Interviewer: The site on this bacterial PIN-domain nucleic acid-binding protein mixes hydrophobic side chains with charges of both signs. How does a minibinder cover the oily parts while satisfying their charged neighbours?

The target sequence is: MTEKSEKYLIDSNIIIYHLNGENSATEFLRSNVSQSYISRITFIEVLSFDFMKDEKEDVLNLLRRFEIIDTTDAIAMRAIENRKLKKIKLADNIIASTAQVDDLVLVTKNIKDFNGLNVRVLNIFA

The starting binder is: QRSSLNVLYNAASFELRLAAEEDDDVAADALEALREIRRIYEEAGEGEEEAYREIRRIFEAVLNQ

Predicted starting complex, target first:
């Protein structure tokens, strides 16, 4: 189905699972790359891993396949509201806020981290 | 432990699959490269350093300078 396409915000763990050879992550990313986004936070988290120099360039090229969403004032304001609802780590909060503001489905293994927030979440491993 | 080889293989295979779908000019070469790097990756066993160099060479020959 193509005409009413969901748009996805890809969490760091999905990308790392793909890089470690998890087929479910690989197939999801390949099938949905044109509809998939990452937060600037995810960009930072993934590239902060201890990669060798050549690996880092490969990972950077992979991340550039996705549109990267920087943290705007609207996203920051949403993150402030989210802290009223749930004690949540800042990185996770900004990722959830990005999905909320830009109306994206957050793709992550850790559904429980986002319970109680008004964010659509998809665990592709369930 | 195959973490560096895993990173290269999965990044390269992802990019080659996209190239095969998106760029008719390299599609045949990308598909052939995909088959070859998969074979090298699956057969690497203890030879991970040699597999890494060979996969890097194949990947760069198709998509990078």
């Amino acid at each position: 189905m193509t005409e009413k396409s969901e748009k996805y915000l890809i969490d760091s763990n999905i990308i790392i699972y793909h890089l470690n050879g998890e087929n479910s992550a690989t197939e999801f990313l390949r099938s949905n790359v044109s509809q998939s986004y990452i937060s600037r936070i995810t960009f930072i988290e993934v590239l902060s891993f201890d990669f060798m120099k050549d690996e880092k360039e490969d990972v950077l090229n992979l991340l550039r396949r996705f549109e990267i969403i920087d943290t705007t004032d609207a996203i920051a304001m949403r993150a402030i509201e989210n802290r009223k609802l749930k004690k949540i780590k800042l990185a996770d909060n900004i990722i959830a806020s990005t999905a909320q503001v830009d109306d994206l489905v957050l793709v992550t293994k850790n559904i429980k981290d986002f319970n109680g927030l008004n964010v659509r979440v998809l665990n592709i491993f369930a | 432990q195959r973490s560096s080889l895993n990173v290269l293989y999965n990044a390269a295979s992802f990019e080659l699959r996209l190239a095969a779908e998106e760029d008719d000019d390299v599609a045949a070469d990308a598909l052939e490269a995909l088959r070859e790097i998969r074979r090298i990756y699956e057969e690497a066993g203890e030879g991970e350093e040699e597999a890494y160099r060979e996969i890097r060479r194949i990947f760069e020959a198709v998509l990078n300078q």

Designer: Here it relies mainly on its first helix. Every structure and binding outcome we discuss is a model's prediction rather than a measurement.

Interviewer: What happens with aspartate in place of the binder's Leu18?

Designer: Predicted affinity falls sharply. Leucine rests against target Val33 and Arg65, whereas the variant has no reliable pose. A carboxylate probably suits that partly hydrophobic spot poorly, despite the nearby arginine.

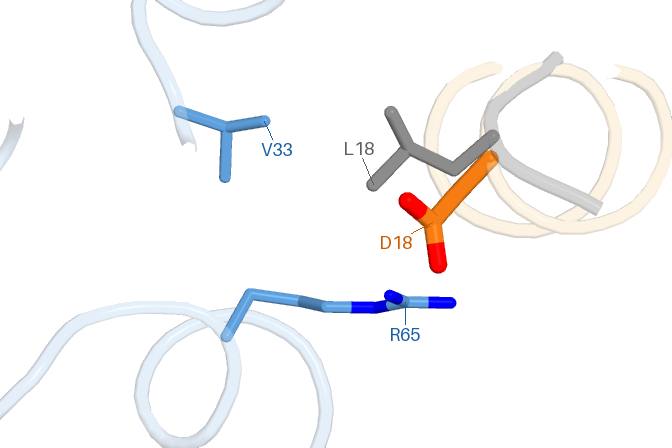
Aspartate (new, orange) in place of Leu18 (old, gray), overlaid on the earlier pose beside target Val33 and Arg65 (blue). Each close-up shows one of several predicted models, with close polar atoms joined by dashes; the text goes by what most predictions agree on, which may be fewer bonds.

Interviewer: And tyrosine in place of Glu21?

Designer: A large predicted loss. Glutamate forms a salt bridge with target Arg30, which tyrosine cannot do, but the variant's placement is too uncertain to establish that as the cause.

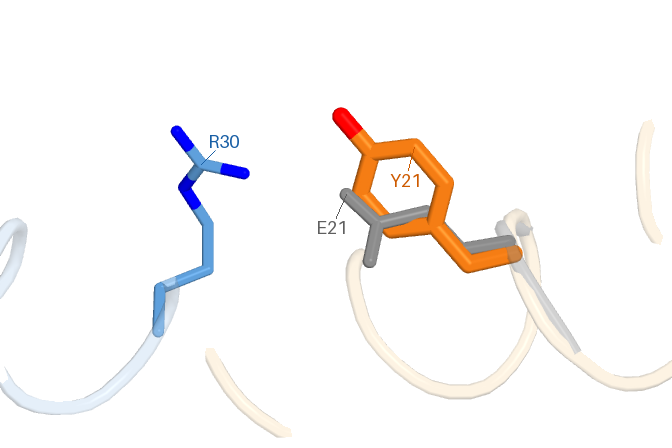
Tyrosine in place of Glu21, overlaid near target Arg30.

Interviewer: Aspartate in place of Asn10?

Designer: It comes out far behind in the prediction. Asparagine nestles against target His18 and Leu19, making hydrogen bonds that involve backbone atoms. Aspartate yields no dependable pose, perhaps because its side chain cannot donate a hydrogen bond.

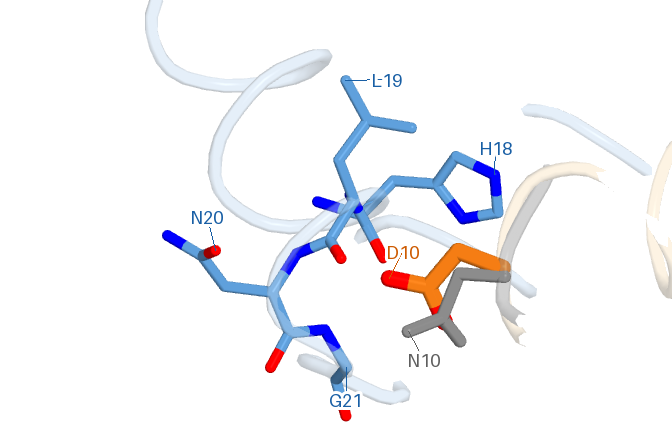
Aspartate in place of Asn10, overlaid near target His18 and Leu19.

Interviewer: What about histidine in place of Asn10?

Designer: Predicted affinity falls, though less steeply, and the pose is again uncertain. Histidine can donate hydrogen bonds, but its ring may not reproduce the amide's fit against target His18 and Leu19.

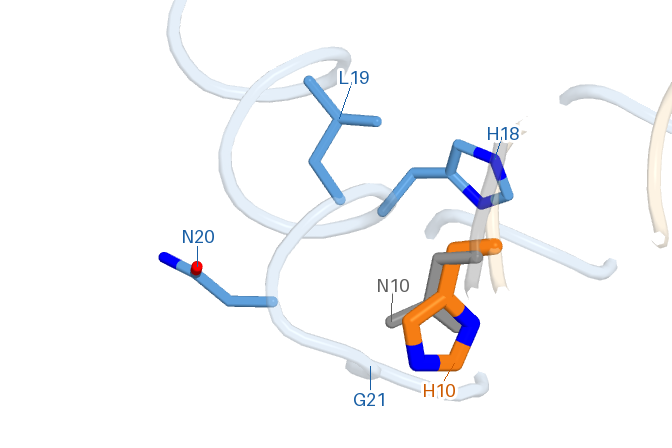
Histidine in place of Asn10, near target His18 and Leu19.

Interviewer: Aspartate in place of Leu8?

Designer: That is expected to reduce affinity greatly. Leucine only grazes target Asp58, and the variant cannot be placed with confidence. Repulsion between neighbouring acids is a plausible cause.

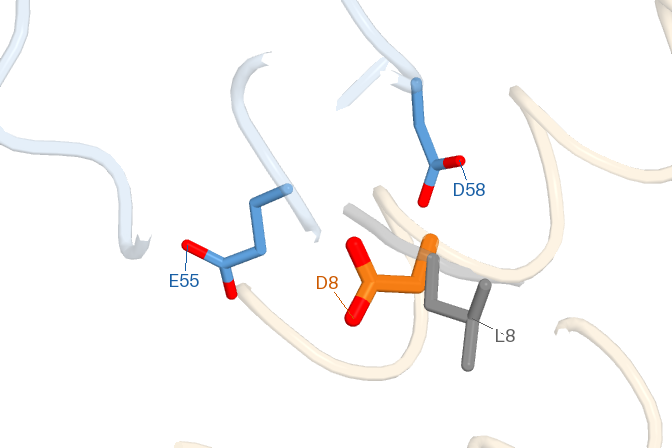
Aspartate in place of Leu8, overlaid near target Glu55 and Asp58.

Interviewer: Isoleucine in place of Ala19?

Designer: A large predicted gain, making this the best design so far. Alanine has no consistent contact, isoleucine merely brushes target Arg65, and binder Glu21 loses its bridge to target Arg30. The contacts do not explain the gain.

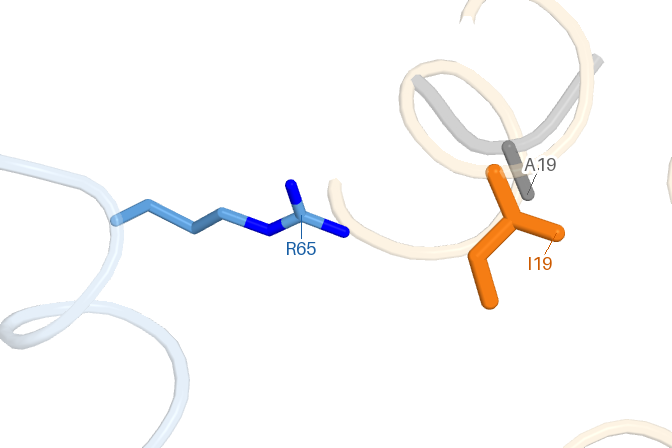
Isoleucine in place of Ala19, near target Arg65.

Interviewer: Keeping Ile19, what about leucine in place of Arg2?

Designer: Predicted affinity rises sharply, and this mutation is kept too. Arginine, in the loop before the first helix, has no stable partner. Leucine settles against target Ile16, Leu19, Asn20, Phe49 and Phe51, probably shielding a largely hydrophobic patch that offers little to a charged group.

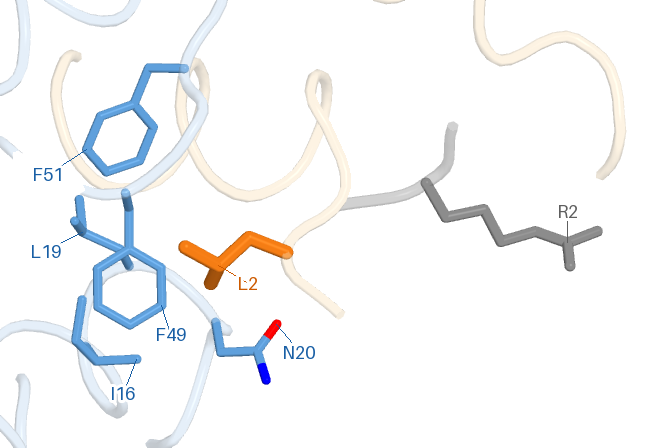
Leucine in place of Arg2, with the old binder overlaid, near target Ile16, Leu19, Phe49 and Phe51.

Interviewer: Aspartate in place of Glu15?

Designer: The prediction puts it behind the best design so far. Both acids pair with target Arg65, which now also touches binder Phe14. The contacts show no clear cause, though glutamate's longer reach may allow better geometry.

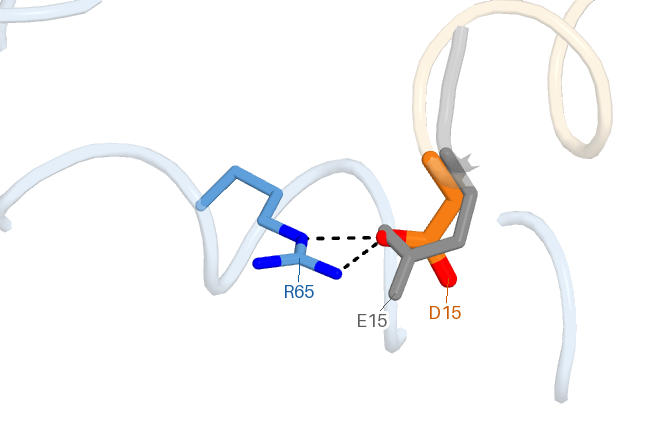
Aspartate in place of Glu15, near target Arg65.

Interviewer: Arginine in place of Phe14?

Designer: Predicted affinity drops steeply. The ring lies against target His18, Leu29, Arg30, Val33 and Leu62, while arginine gives no trustworthy pose. This largely nonpolar surface, bordered by a positive charge, probably cannot accommodate another one.

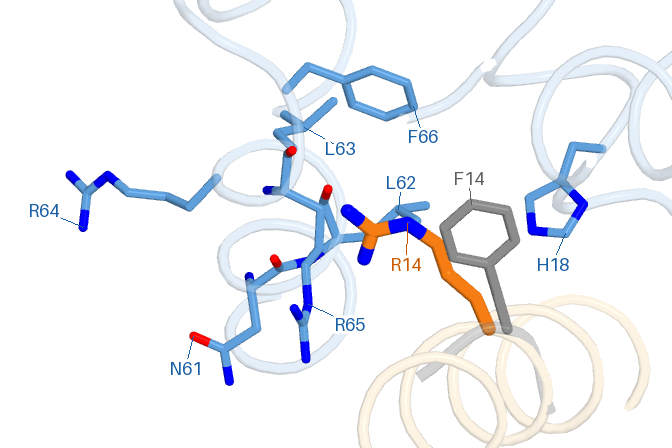
Arginine in place of Phe14, overlaid near target His18, Leu62 and Arg65.

Interviewer: Lysine in place of Ala11?

Designer: That design falls far behind in the prediction. Alanine sits against target Asp58. Lysine could pair with an acid in principle, but no clear pose emerges, suggesting too little room for a long side chain.

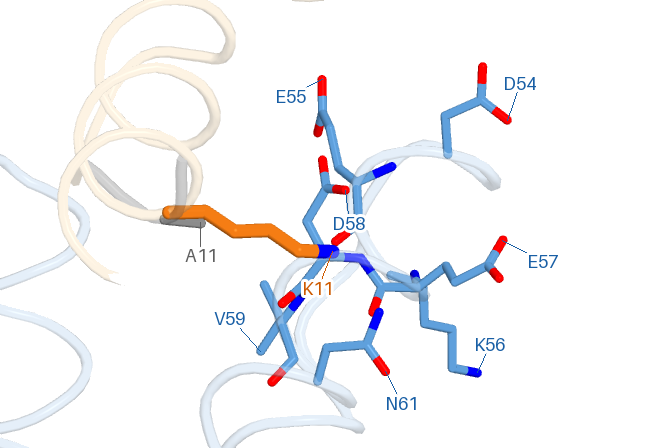
Lysine in place of Ala11, overlaid near target Glu55, Asp58 and Val59.

Interviewer: Leucine in place of Glu22?

Designer: It is expected to reduce affinity. A salt bridge with target Arg65 gives way to a glancing contact, which probably cannot make up for the lost attraction.

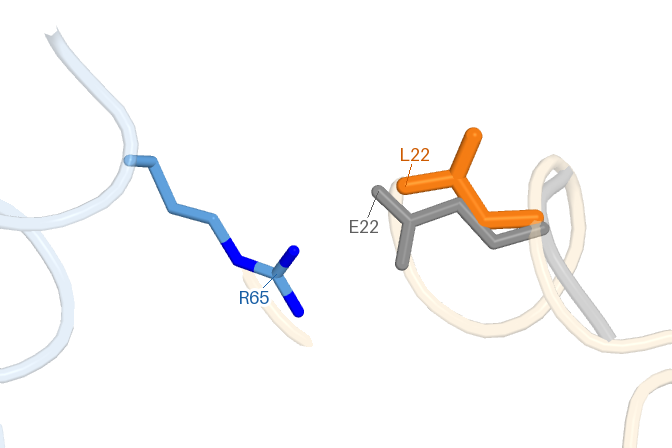
Leucine in place of Glu22, near target Arg65.

Interviewer: Methionine in place of Leu18?

Designer: Predicted affinity is about the same, so leucine stays. In this design leucine touches target Arg65, while methionine also reaches target Val33. Either hydrophobic side chain seems adequate.

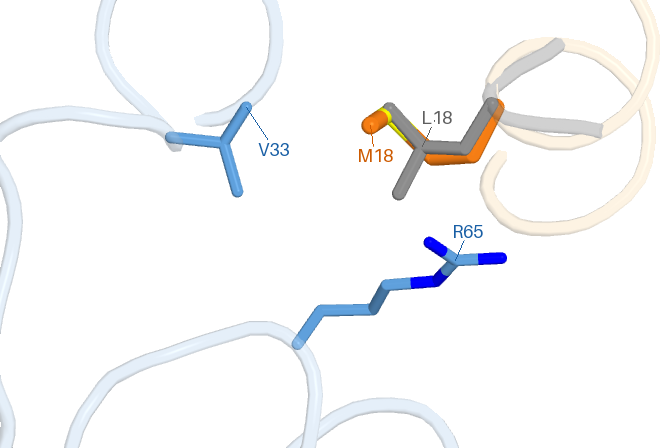
Methionine in place of Leu18, near target Val33 and Arg65.

Interviewer: Serine in place of Asn6, together with aspartate in place of Arg17?

Designer: The pair comes out ahead in the prediction, and both carry forward. Asparagine only skims target Leu19 and Asn20, whereas serine hydrogen-bonds to that leucine's backbone. Aspartate keeps the contact with target Arg30 and turns a like-charge encounter into a salt bridge. Either mutation, or both, could be responsible.

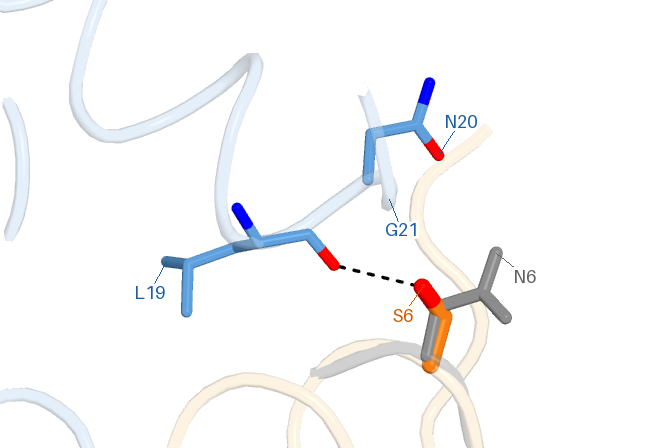
Serine in place of Asn6, near target Leu19, Asn20 and Gly21.

Interviewer: Glutamine in place of Ile19?

Designer: The prediction is essentially level, and isoleucine remains. Both just brush target Arg65, so this position apparently need not be hydrophobic.

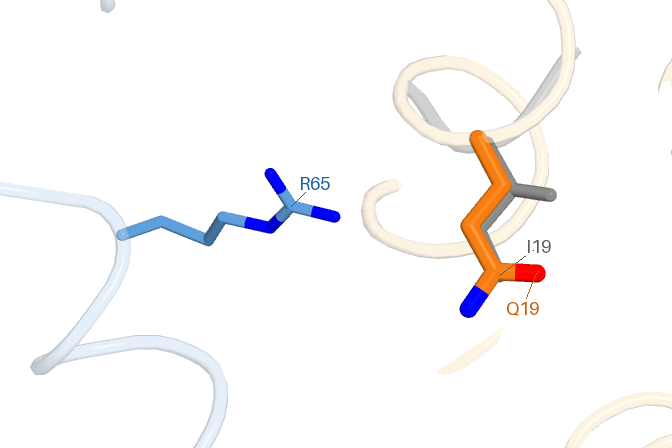
Glutamine in place of Ile19, near target Arg65.

Interviewer: Lysine in place of Leu8, with glutamine in place of Asp17?

Designer: Together they bring a predicted loss. Lysine trades a faint contact for bridges to target Asp54 and Asp58, while glutamine touches target Arg30 without the salt bridge. Binder Arg56 switches its bridge from target Asp58 to Asp54, which binder Tyr52 now hydrogen-bonds, and binder Phe14 leaves target Val33. The losses may outweigh the additions, but neither mutation is isolated.

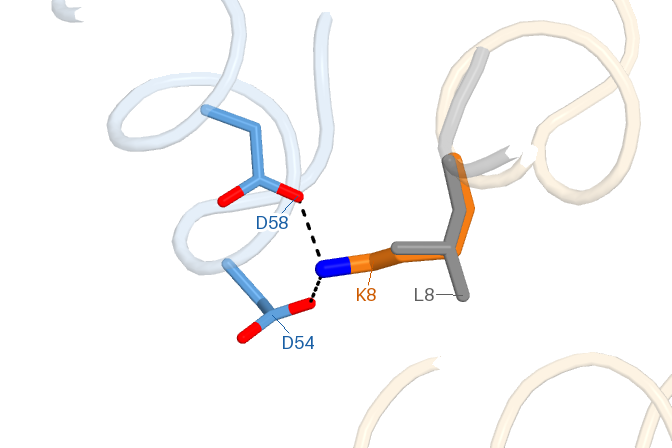
Lysine in place of Leu8, near target Asp54 and Asp58.

Interviewer: And arginine in place of Phe14, now with Ser6 and Asp17 present?

Designer: Again a large predicted loss. With the ring gone from target Leu29, Val33 and Leu62, no convincing pose appears, suggesting that this design still depends on that packing.

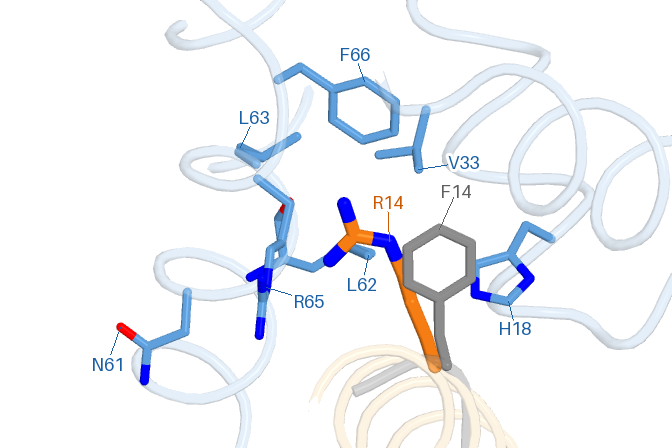
Arginine in place of Phe14, overlaid near target His18, Val33 and Leu62.

Interviewer: Phenylalanine in place of Ser6, plus tryptophan in place of Val7?

Designer: Predicted affinity falls a long way. Phenylalanine meets target Asn20 and Gly21 but lacks serine's hydrogen bond. Valine touches target Phe51 and Glu55, while tryptophan touches target Leu19, Glu55 and Val59. Binder Leu2 loses target Ile16, Leu19 and Phe49, so the combined bulk may pry it away.

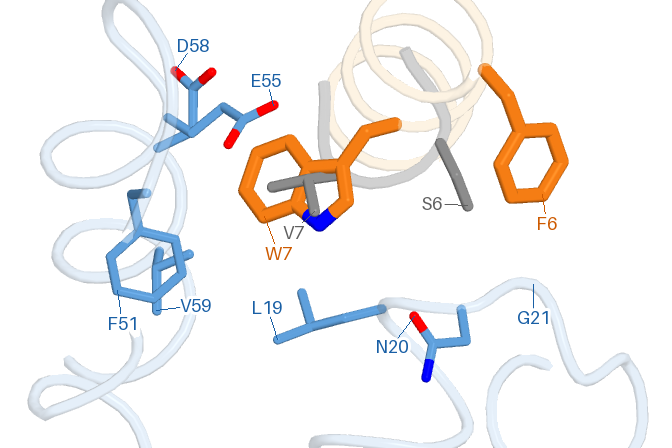
Phenylalanine in place of Ser6 and tryptophan in place of Val7, near target Leu19, Asn20 and Glu55.

Interviewer: What about alanine in place of Glu15, along with arginine in place of Asp17?

Designer: The combination comes out far behind in the prediction. The two acids form salt bridges with target Arg65 and Arg30 respectively, and the variant has no reliable pose. Removing both bridges and putting a positive charge beside target Arg30 is a likely cause, though each mutation's share is unknown.

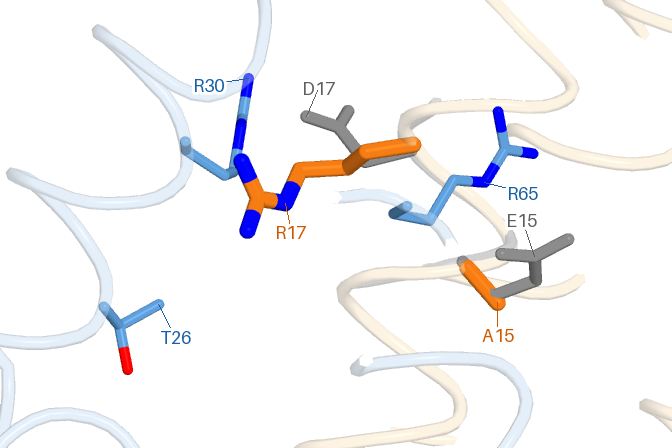
Alanine in place of Glu15 and arginine in place of Asp17, overlaid near target Thr26, Arg30 and Arg65.

Interviewer: Isoleucine in place of Asn10?

Designer: This is expected to reduce affinity severely. Isoleucine still touches target His18 and Leu19, but the hydrogen bonds vanish, as does the one from binder Ser6, and binder Leu2 loses target Ile16. New contacts from binder Ser4 and Tyr52 to target Glu55 apparently cannot compensate.

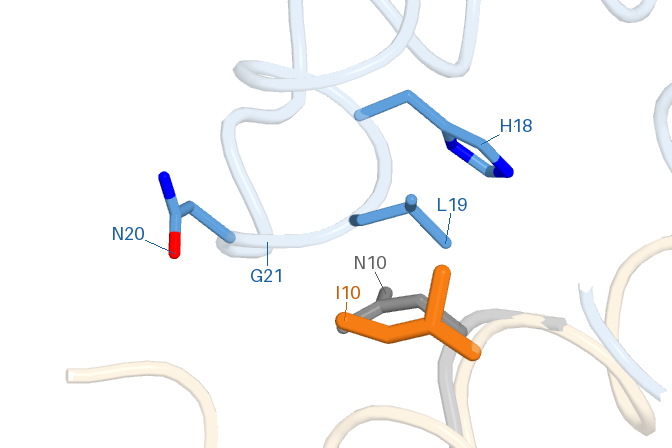
Isoleucine in place of Asn10, near target His18 and Leu19.

Interviewer: Which design ranks highest overall?

Designer: The one carrying Leu2, Ser6, Asp17 and Ile19. It comes out far ahead of the starting binder in the prediction, and its interface is modelled with confidence.

Its sequence is: QLSSLSVLYNAASFELDLIAEEDDDVAADALEALREIRRIYEEAGEGEEEAYREIRRIFEAVLNQ

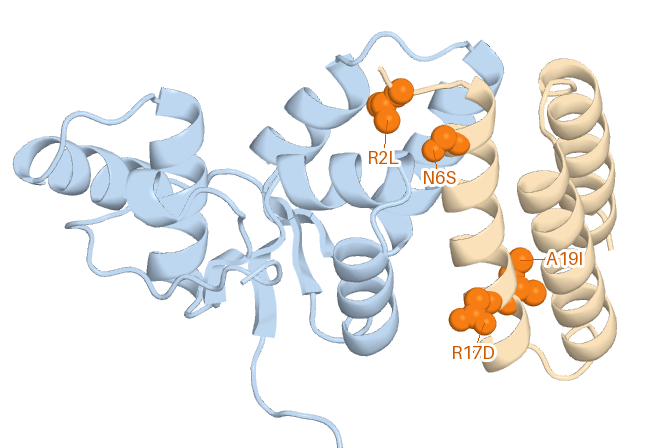
The final complex, with the target in pale blue, the binder in pale orange and the side chains that differ from the start as orange spheres.

Interviewer: So what does this target want from a binder?

Designer: The predictions favor two hydrophobic anchors: binder Leu2 on the patch around target Ile16, Leu19, Phe49 and Phe51, and binder Phe14 against target Leu29, Val33 and Leu62. Between them, they favor compact polar side chains that hydrogen-bond to the backbone of target Leu19. Binder Asn10 outranks aspartate, histidine and isoleucine, while binder Ser6 is supported only by paired mutations.

Further along the helix, they favor acids facing the target's arginines, with binder Glu15 and Glu22 at target Arg65 and binder Asp17 at target Arg30, though that last position is never changed alone either. Binder position 18 accepts leucine or methionine, and position 19 isoleucine or glutamine.

The predictions disfavor arginine at binder positions 2 and 14, aspartate at 8 or 18, lysine at 11, tyrosine at 21, and bulky aromatic side chains at 6 and 7 together.